Nanobody variants against an Actinomycetota metallopeptidase family protein

The target was a metallopeptidase family protein from Actinomycetota, possibly a single domain of it. The site was a largely helical surface, with adjoining strand and loop residues, that mixed acidic, aromatic and aliphatic side chains.

Target sequence: MVTFEEHVRRALDSLPPELAAKVENVAVVVEEENAEEPDLYGLFEEHEFLPARIAVYRRPLVADYGSDANALEEEIRITVLHELAHYFGLDEARLDELGYG

Starting nanobody (VHH) sequence: EVQLVESGGGLVQPGGSLRLSCAASGRTYSADKMGWFRQAPGKGRELVASIWTSSGSTYYPDSVEGRFTISRDNAKRMVYLQMNSLRAEDTAVYYCAAIGQSPDYPRQPYWGQGTQVTVSS

Co-folded model of the target and the binder:
């Protein structure tokens, strides 16, 4: 059985080299859920005095996709790409090239 | 405003067919991915079909592969689920979902109200 954290690691390892280099400056963390928005799958957070971070939320992702490990891993990958797109200002054409839909 | 409205559920005999419809409005039609999920009483939610808005690529779990087909009609802003060869185990409430992935949406699901599908003799 692949753990949730291993799915996250595999999703990050699947990023194209261009994005993988950018992710080096962003902390990707697993949390159980967002307290204010419990259904949220991911969130990019930038703070004045802390490194930028992407939270990936275990509970809603497992609740919605946990019965299908392939779908779960793909949704995690998409969640990370979505938050990176916000951070790096990627447009739809570039996202399509990277397999974001 | 995020709205999804499902229709087309009902009672059908085993082996029968149903076509579910999901009217998407506002921001939900521009979501990066649309999907159909189902939930039977006492069970967890299960993805049964998804479609990428841009490419039209689809995904189906093994439990419905070959029997269910998701599609979109851009002119009508509709998402469909064609269900063939229905079985008793397909009985569930079916939900249309939009997963917001454009720069204007937070990464979370938006659900419709659900439509009941009952497969019974």
């Amino acid at each position: 059985m692949v753990t949730f954290e291993e799915h996250v690691r595999r999703a990050l390892d699947s990023l194209p080299p261009e994005l993988a280099a950018k992710v080096e400056n962003v902390a990707v963390v697993v949390e159980e859920e967002n307290a204010e928005e419990p259904d949220l799958y991911g969130l990019f957070e930038e703070h004045e005095f802390l490194p930028a971070r992407i939270a990936v939320y275990r509970r809603p992702l497992v609740a919605d996709y946990g019965s299908d490990a392939n779908a779960l891993e793909e949704e995690i990958r998409i969640t990370v790409l979505h938050e990176l797109a916000h951070y790096f200002g990627l447009d739809e054409a570039r996202l399509d090239e990277l397999g974001y839909g | 405003e995020v709205q999804l409205v499902e229709s087309g559920g009902g009672l059908v005999q085993p082996g029968g067919s149903l076509r579910l419809s999901c009217a998407a409005s506002g921001r939900t039609y521009s979501a990066d991915k649309m999907g159909w999920f189902r939930q039977a009483p006492g069970k967890g939610r299960e993805l049964v079909a998804s479609i990428w808005t841009s490419s039209g690529s689809t995904y189906y779990p093994d439990s419905v592969e070959g029997r269910f087909t998701i599609s979109r009609d851009n002119a009508k802003r509709m998402v469909y689920l064609q269900m063939n060869s229905l079985r008793a185990e397909d009985t569930a409430v079916y939900y249309c979902a939009a997963i917001g992935q454009s720069p204007d949406y937070p990464r979370q699901p938006y659900w419709g109200q659900g439509t009941q599908v009952t497969v019974s003799s």

All structures and effects came from calculation, and none was measured experimentally. Numbering is sequential along each chain rather than by an antibody scheme. Each trial modified the best binder so far, called the baseline, and was compared with it.

Trial 1, R107P, replaced a CDR3 arginine that formed a salt bridge with target Glu75, lay against Tyr41, Ile78, Thr79 and His82, and shared a backbone hydrogen bond with Tyr41. Computed binding went down sharply, and no reliable pose emerged. Proline lacks both a backbone NH and a long side chain, so it probably could not sustain these contacts.

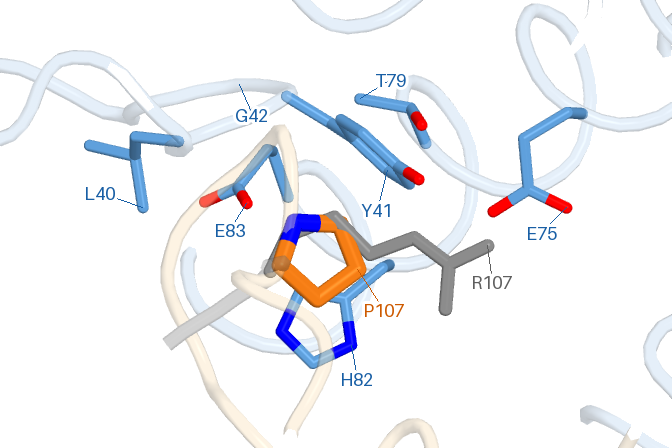
R107P, with the old side chain gray, the new one orange, and target residues including Tyr41, Glu75 and His82 blue. These views use one predicted model apiece and draw its polar contacts as dashes; the text follows the consensus of the predictions, so the two can differ.

Trial 2 made P106I at the neighboring proline, which rested on target Leu40. The substitution was predicted to be tolerated, without displacing the baseline. Isoleucine also met Leu40, suggesting that either nonpolar side chain could serve.

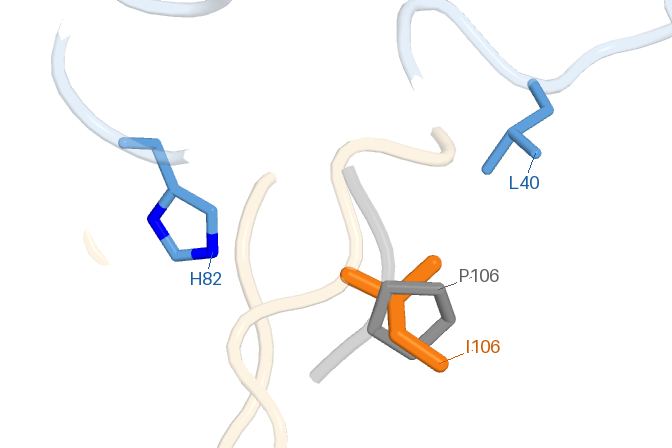
P106I beside target Leu40 and His82.

Trial 3, P106L/R107K, changed both the contact with target Leu40 and the arginine paired with target Glu75. The variant came out far behind in the prediction. It could not be placed with confidence, and this trial alone did not separate the two effects.

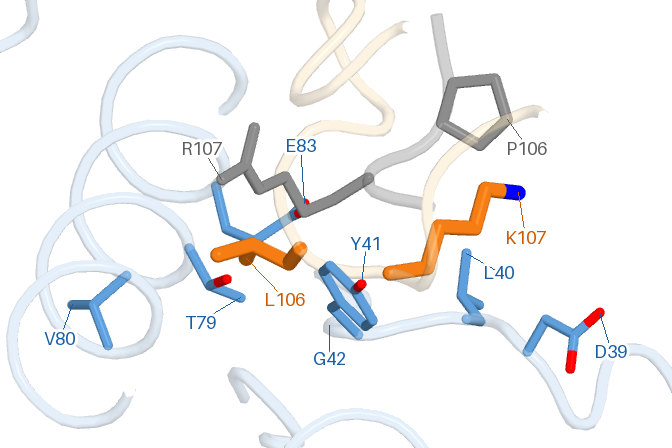
P106L/R107K near target Leu40, Tyr41, Thr79 and Glu83.

In trial 4, P109L altered a CDR3 proline lying against target Asp39 and Tyr41. The calculation strongly disfavored it and gave no dependable pose. Leucine may have been too bulky for the space.

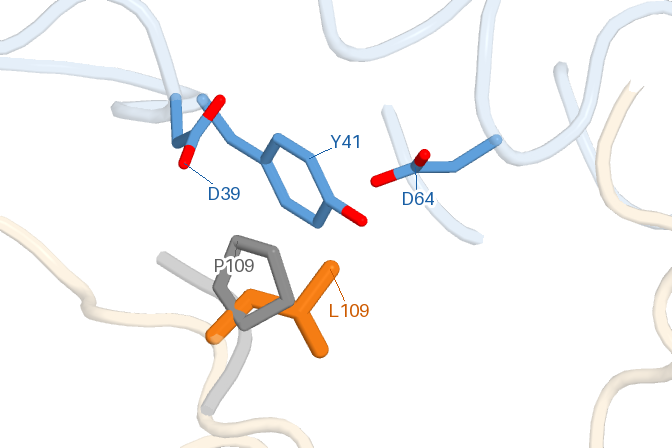
P109L near target Asp39, Tyr41 and Asp64.

Trial 5 tested P109S at the same contact. Computed binding was essentially unchanged, and proline was retained. Serine hydrogen-bonded to target Tyr41, so a compact polar group apparently could offset the lost packing.

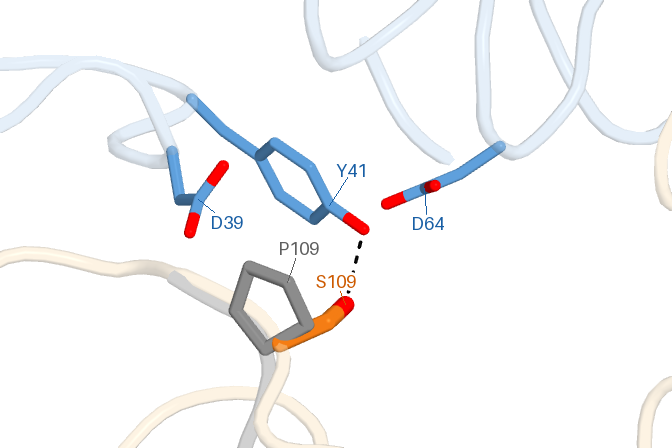
P109S near target Asp39, Tyr41 and Asp64.

Trial 6 introduced I99R in CDR3, where isoleucine touched target Tyr41. This was predicted to be highly damaging. The binding mode became uncertain, possibly because a long, charged side chain fitted poorly there despite the acidic surroundings.

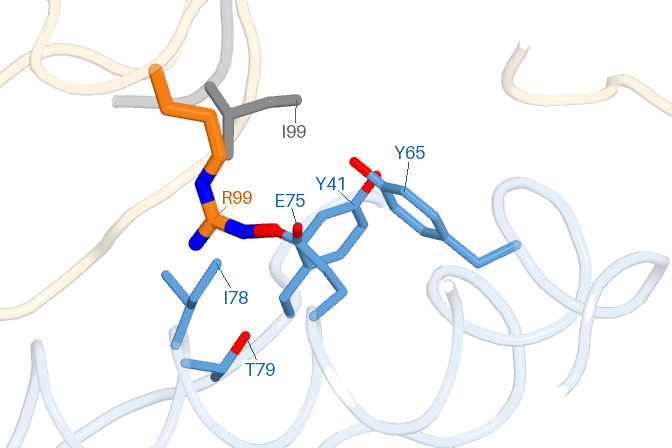
I99R among target residues including Tyr41, Tyr65 and Glu75.

Trial 7, I99L, exchanged the same isoleucine for its isomer. The variant came out level in the prediction and was not adopted. Leucine kept the contact with target Tyr41, consistent with its similar size and hydrophobicity.

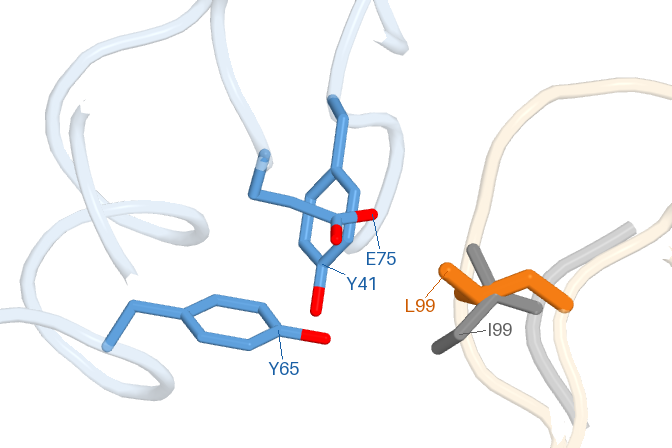
I99L near target Tyr41, Tyr65 and Glu75.

Trial 8 applied R107K alone to the arginine spanning target Tyr41 and the Glu75 helix. The variant was expected to be a much weaker binder and had no reliable pose. This substitution was therefore enough to account for trial 3. Positive charge seemed insufficient, perhaps because lysine lacks arginine's flat, hydrogen-bonding end group.

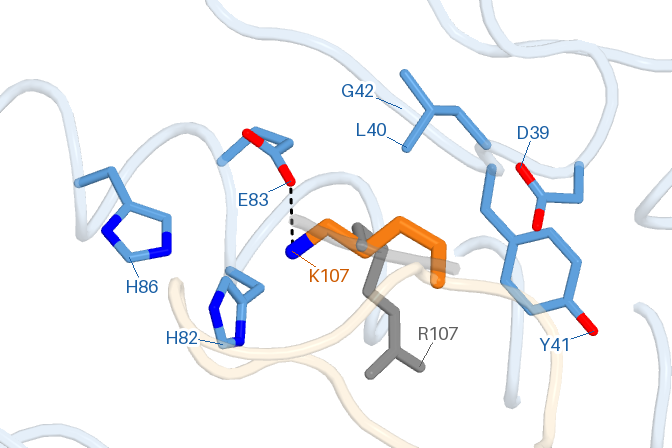
R107K near target Tyr41, His82 and Glu83.

Trial 9, I99Y, put an aromatic ring in place of the isoleucine beside target Tyr41. Computed binding fell steeply, leaving the new contacts undefined. Together with the arginine and leucine results, this suggested limited room at the position.

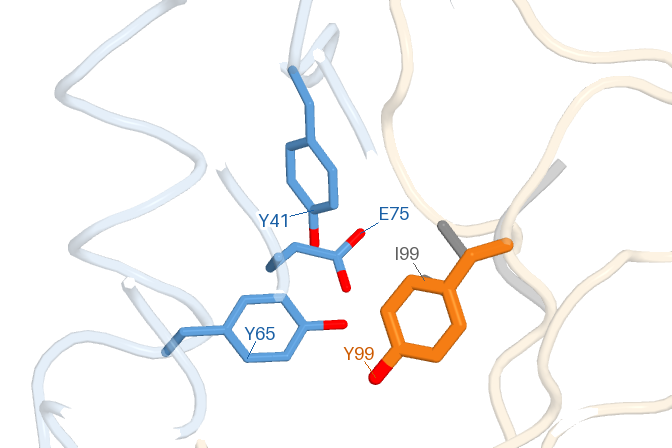
I99Y near target Tyr41, Tyr65 and Glu75.

Trial 10 tested K33N/G100N. In CDR1, Lys33 formed a salt bridge with target Glu75, whereas CDR3 Gly100 had no persistent contact. The pair was strongly disfavored by the calculation, and no convincing complex resulted. Loss of the charge pair was a plausible cause, although replacing glycine could also have strained the loop.

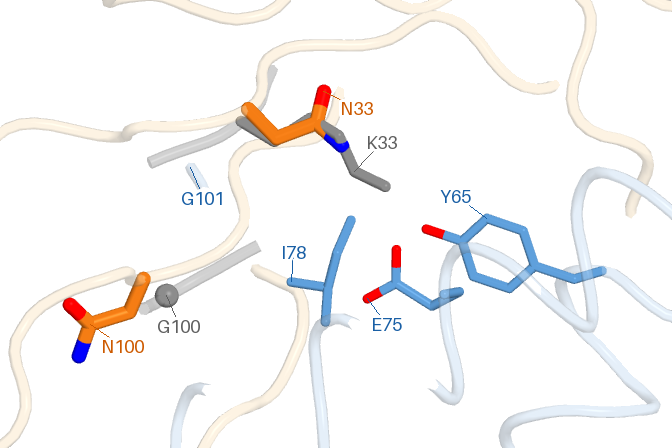
K33N/G100N with target Tyr65, Glu75, Ile78 and Gly101.

Trial 11, K33I, changed only the lysine paired with target Glu75. It came out far behind in the prediction, without a settled pose. Isoleucine offers hydrocarbon but no charge, which pointed to a need for the salt bridge.

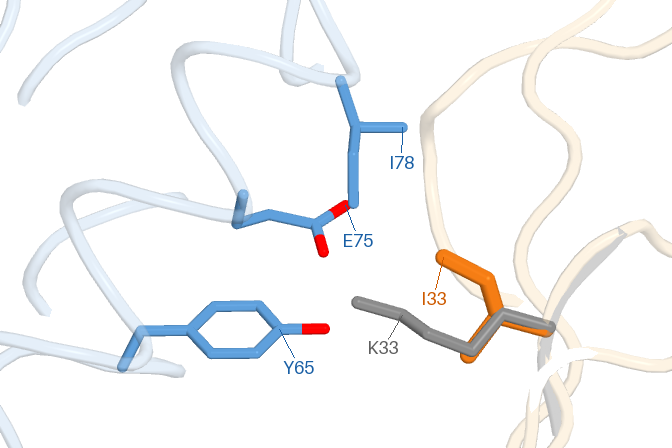
K33I near target Tyr65, Glu75 and Ile78.

Trial 12, D32W/Y105N, replaced a CDR1 aspartate with no regular partner and a CDR3 tyrosine that grazed target His86. Computed binding went down, though less severely than in the earlier losses. The pose was uncertain, and the sparse original contacts did not show which substitution was responsible.

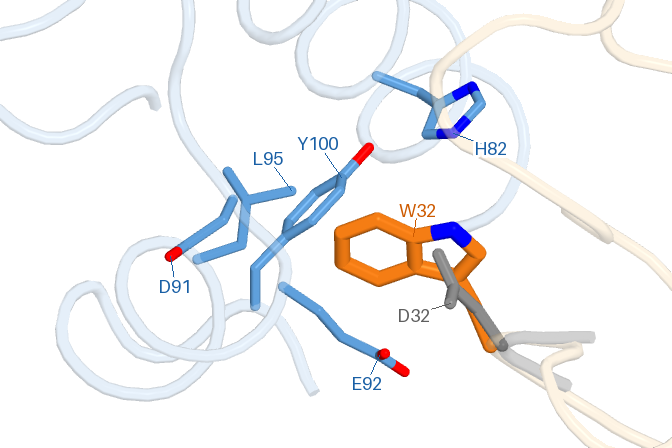
D32W near target His82, Leu95 and Tyr100.

Trial 13 made S55D in CDR2, where serine hydrogen-bonded to the backbone of target Gly101. It was predicted to be advantageous, and the variant succeeded the starting design as baseline. Aspartate itself made no lasting contact. Elsewhere, binder Lys33 gained a hydrogen bond to target Tyr65, while binder Trp52 lost its packing with target Tyr100. The nanobody may have shifted slightly, but the contacts did not clearly explain the gain.

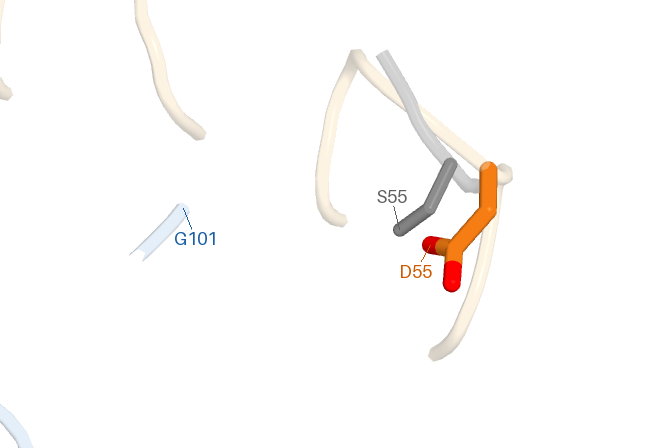
S55D beside target Gly101.

Trial 14, I99G, removed a side chain that now only brushed target Tyr41, Tyr65 and Glu75. The substitution was predicted to be very damaging, and the nanobody could not be reliably positioned. Isoleucine may have filled space or supported the shape of CDR3 in a way that leucine could match and flexible glycine could not.

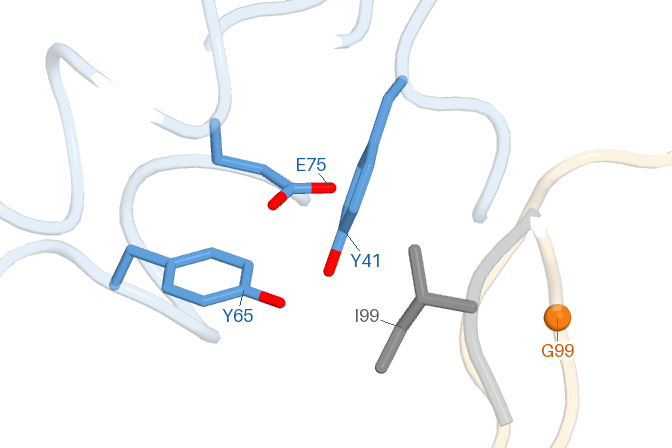
I99G near target Tyr41, Tyr65 and Glu75.

In trial 15, Q108R replaced a CDR3 glutamine resting on target Leu40. Computed binding went up, and the substitution joined S55D in the baseline. Arginine kept that contact and added packing and a salt bridge with target Asp39. Its long, positively charged side chain probably suited a loop with adjacent hydrophobic and acidic residues.

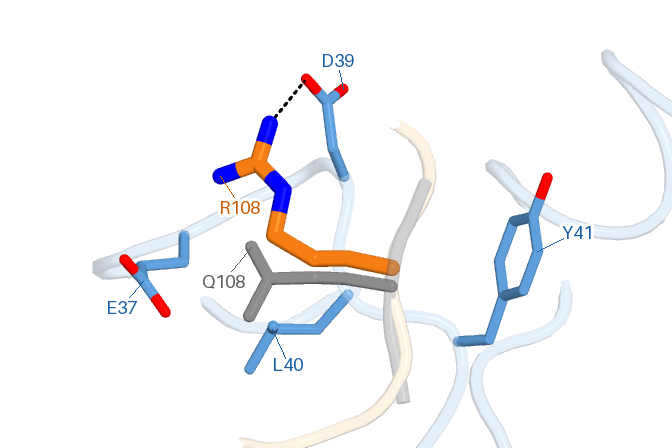
Q108R with target Glu37, Asp39, Leu40 and Tyr41.

Trial 16, Y105E, changed a tyrosine that in this baseline hydrogen-bonded to target Glu37 and, through its backbone, to target His82. The calculation showed no clear preference, so tyrosine stayed. Glutamate kept only the backbone bond, while binder Arg108 gained a salt bridge with target Glu37 and lost packing against Asp39. These changes may have cancelled out.

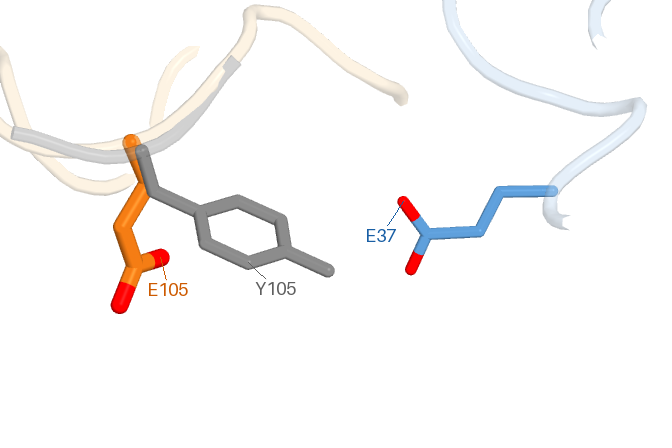
Y105E beside target Glu37.

Trial 17 made Q101V at a CDR3 glutamine with no sustained target contact. It was predicted to be tolerated but was not carried forward. Valine likewise found no partner, which probably explained the neutral result. Binder Arg108 gained a salt bridge with target Glu37, and both it and binder Pro109 lost packing against target Asp39.

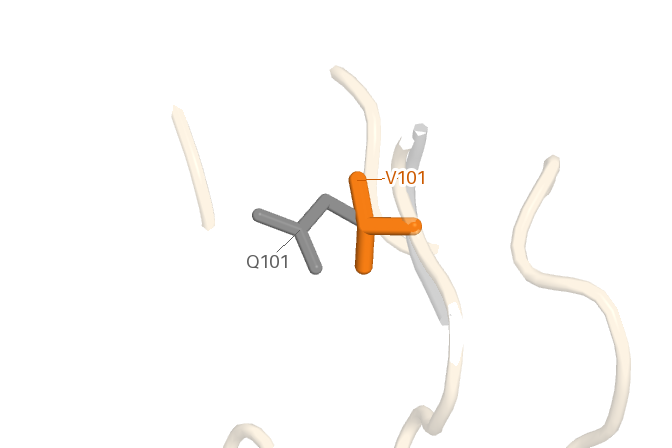
Q101V, with no target residue close enough to be drawn.

Trial 18 tested D55Y/R107Y. Binder Asp55 had no stable contact. Binder Arg107 paired with target Glu75, lay against Ile78, Thr79 and His82, and made backbone hydrogen bonds to Tyr41 and Glu83. The variant came out ahead in the prediction and became the baseline.

The new Tyr55 rested against target Asp96. Binder Tyr107 kept both backbone bonds, added another with target Gly42, hydrogen-bonded to Glu75, and packed among Tyr41, Glu75, Ile78, Thr79 and His82. The binder lost hydrogen bonds from Lys33 to target Tyr65 and from the Tyr105 backbone to target His82, along with Pro109 packing against target Asp39. A flat ring with a polar tip plausibly filled arginine's role where lysine and proline could not, but neither substitution was tested alone, so neither could be credited with the gain.

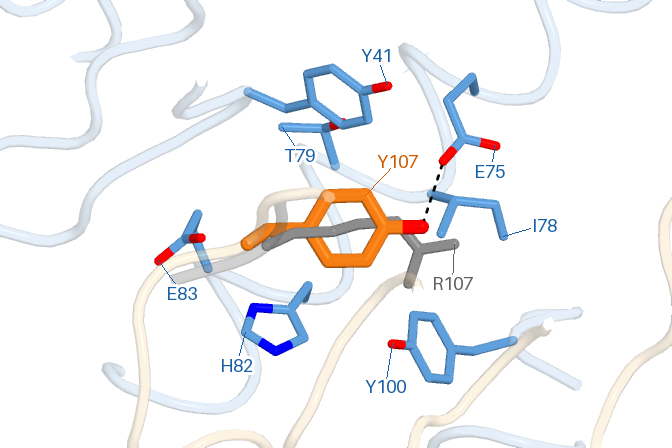
R107Y among target residues including Tyr41, Glu75, Ile78, Thr79 and His82.

The best design overall carried S55Y/R107Y/Q108R relative to the start. It was expected to be a much stronger binder than the starting nanobody, and its interface was modelled with confidence.

Final sequence: EVQLVESGGGLVQPGGSLRLSCAASGRTYSADKMGWFRQAPGKGRELVASIWTSYGSTYYPDSVEGRFTISRDNAKRMVYLQMNSLRAEDTAVYYCAAIGQSPDYPYRPYWGQGTQVTVSS

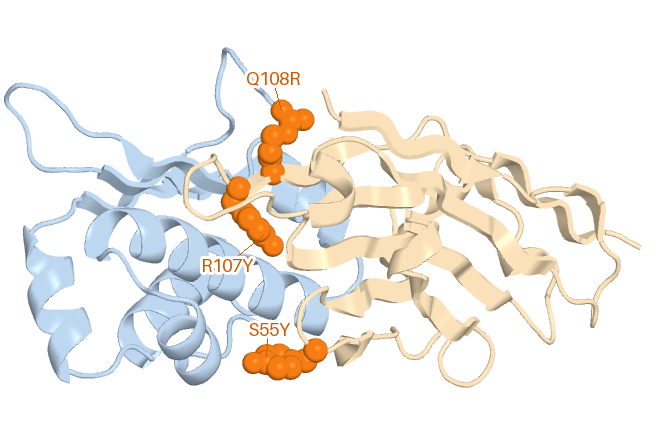
The final complex, with the target pale blue, the binder pale orange and side chains that differ from the start as orange spheres.

Taken together, the predictions favored a binder whose CDR3 ran along target Leu40 to Gly42 and reached the helix bearing Glu75 and His82. They called for a flat, hydrogen-bonding side chain, tyrosine or arginine, at binder position 107, arginine at 108 facing target Asp39, lysine at 33 facing target Glu75, and a medium-sized aliphatic residue at 99. Binder position 106 accepted proline or isoleucine, 109 accepted compact proline or serine, and 101 and 105 each tolerated the single substitution tried. At 55, aspartate was favored over serine, while tyrosine was supported only in combination with Tyr107.

The rest of the modelled interface included residues that were never varied. Framework Phe37, Arg45, Leu47 and Trp111 covered target Asp64 and Tyr65, CDR2 Trp52 met target Ile78, Tyr100 and Gly101, and CDR2 Tyr59 met target Asp68 and Ala71. In the binder, the predictions argued against proline or lysine at 107, an uncharged replacement for Lys33, glycine or a large side chain at 99, leucine at 109, and the D32W/Y105N pair. Even on this acidic site, added positive charge was favored only where it appeared to have both room and a partner.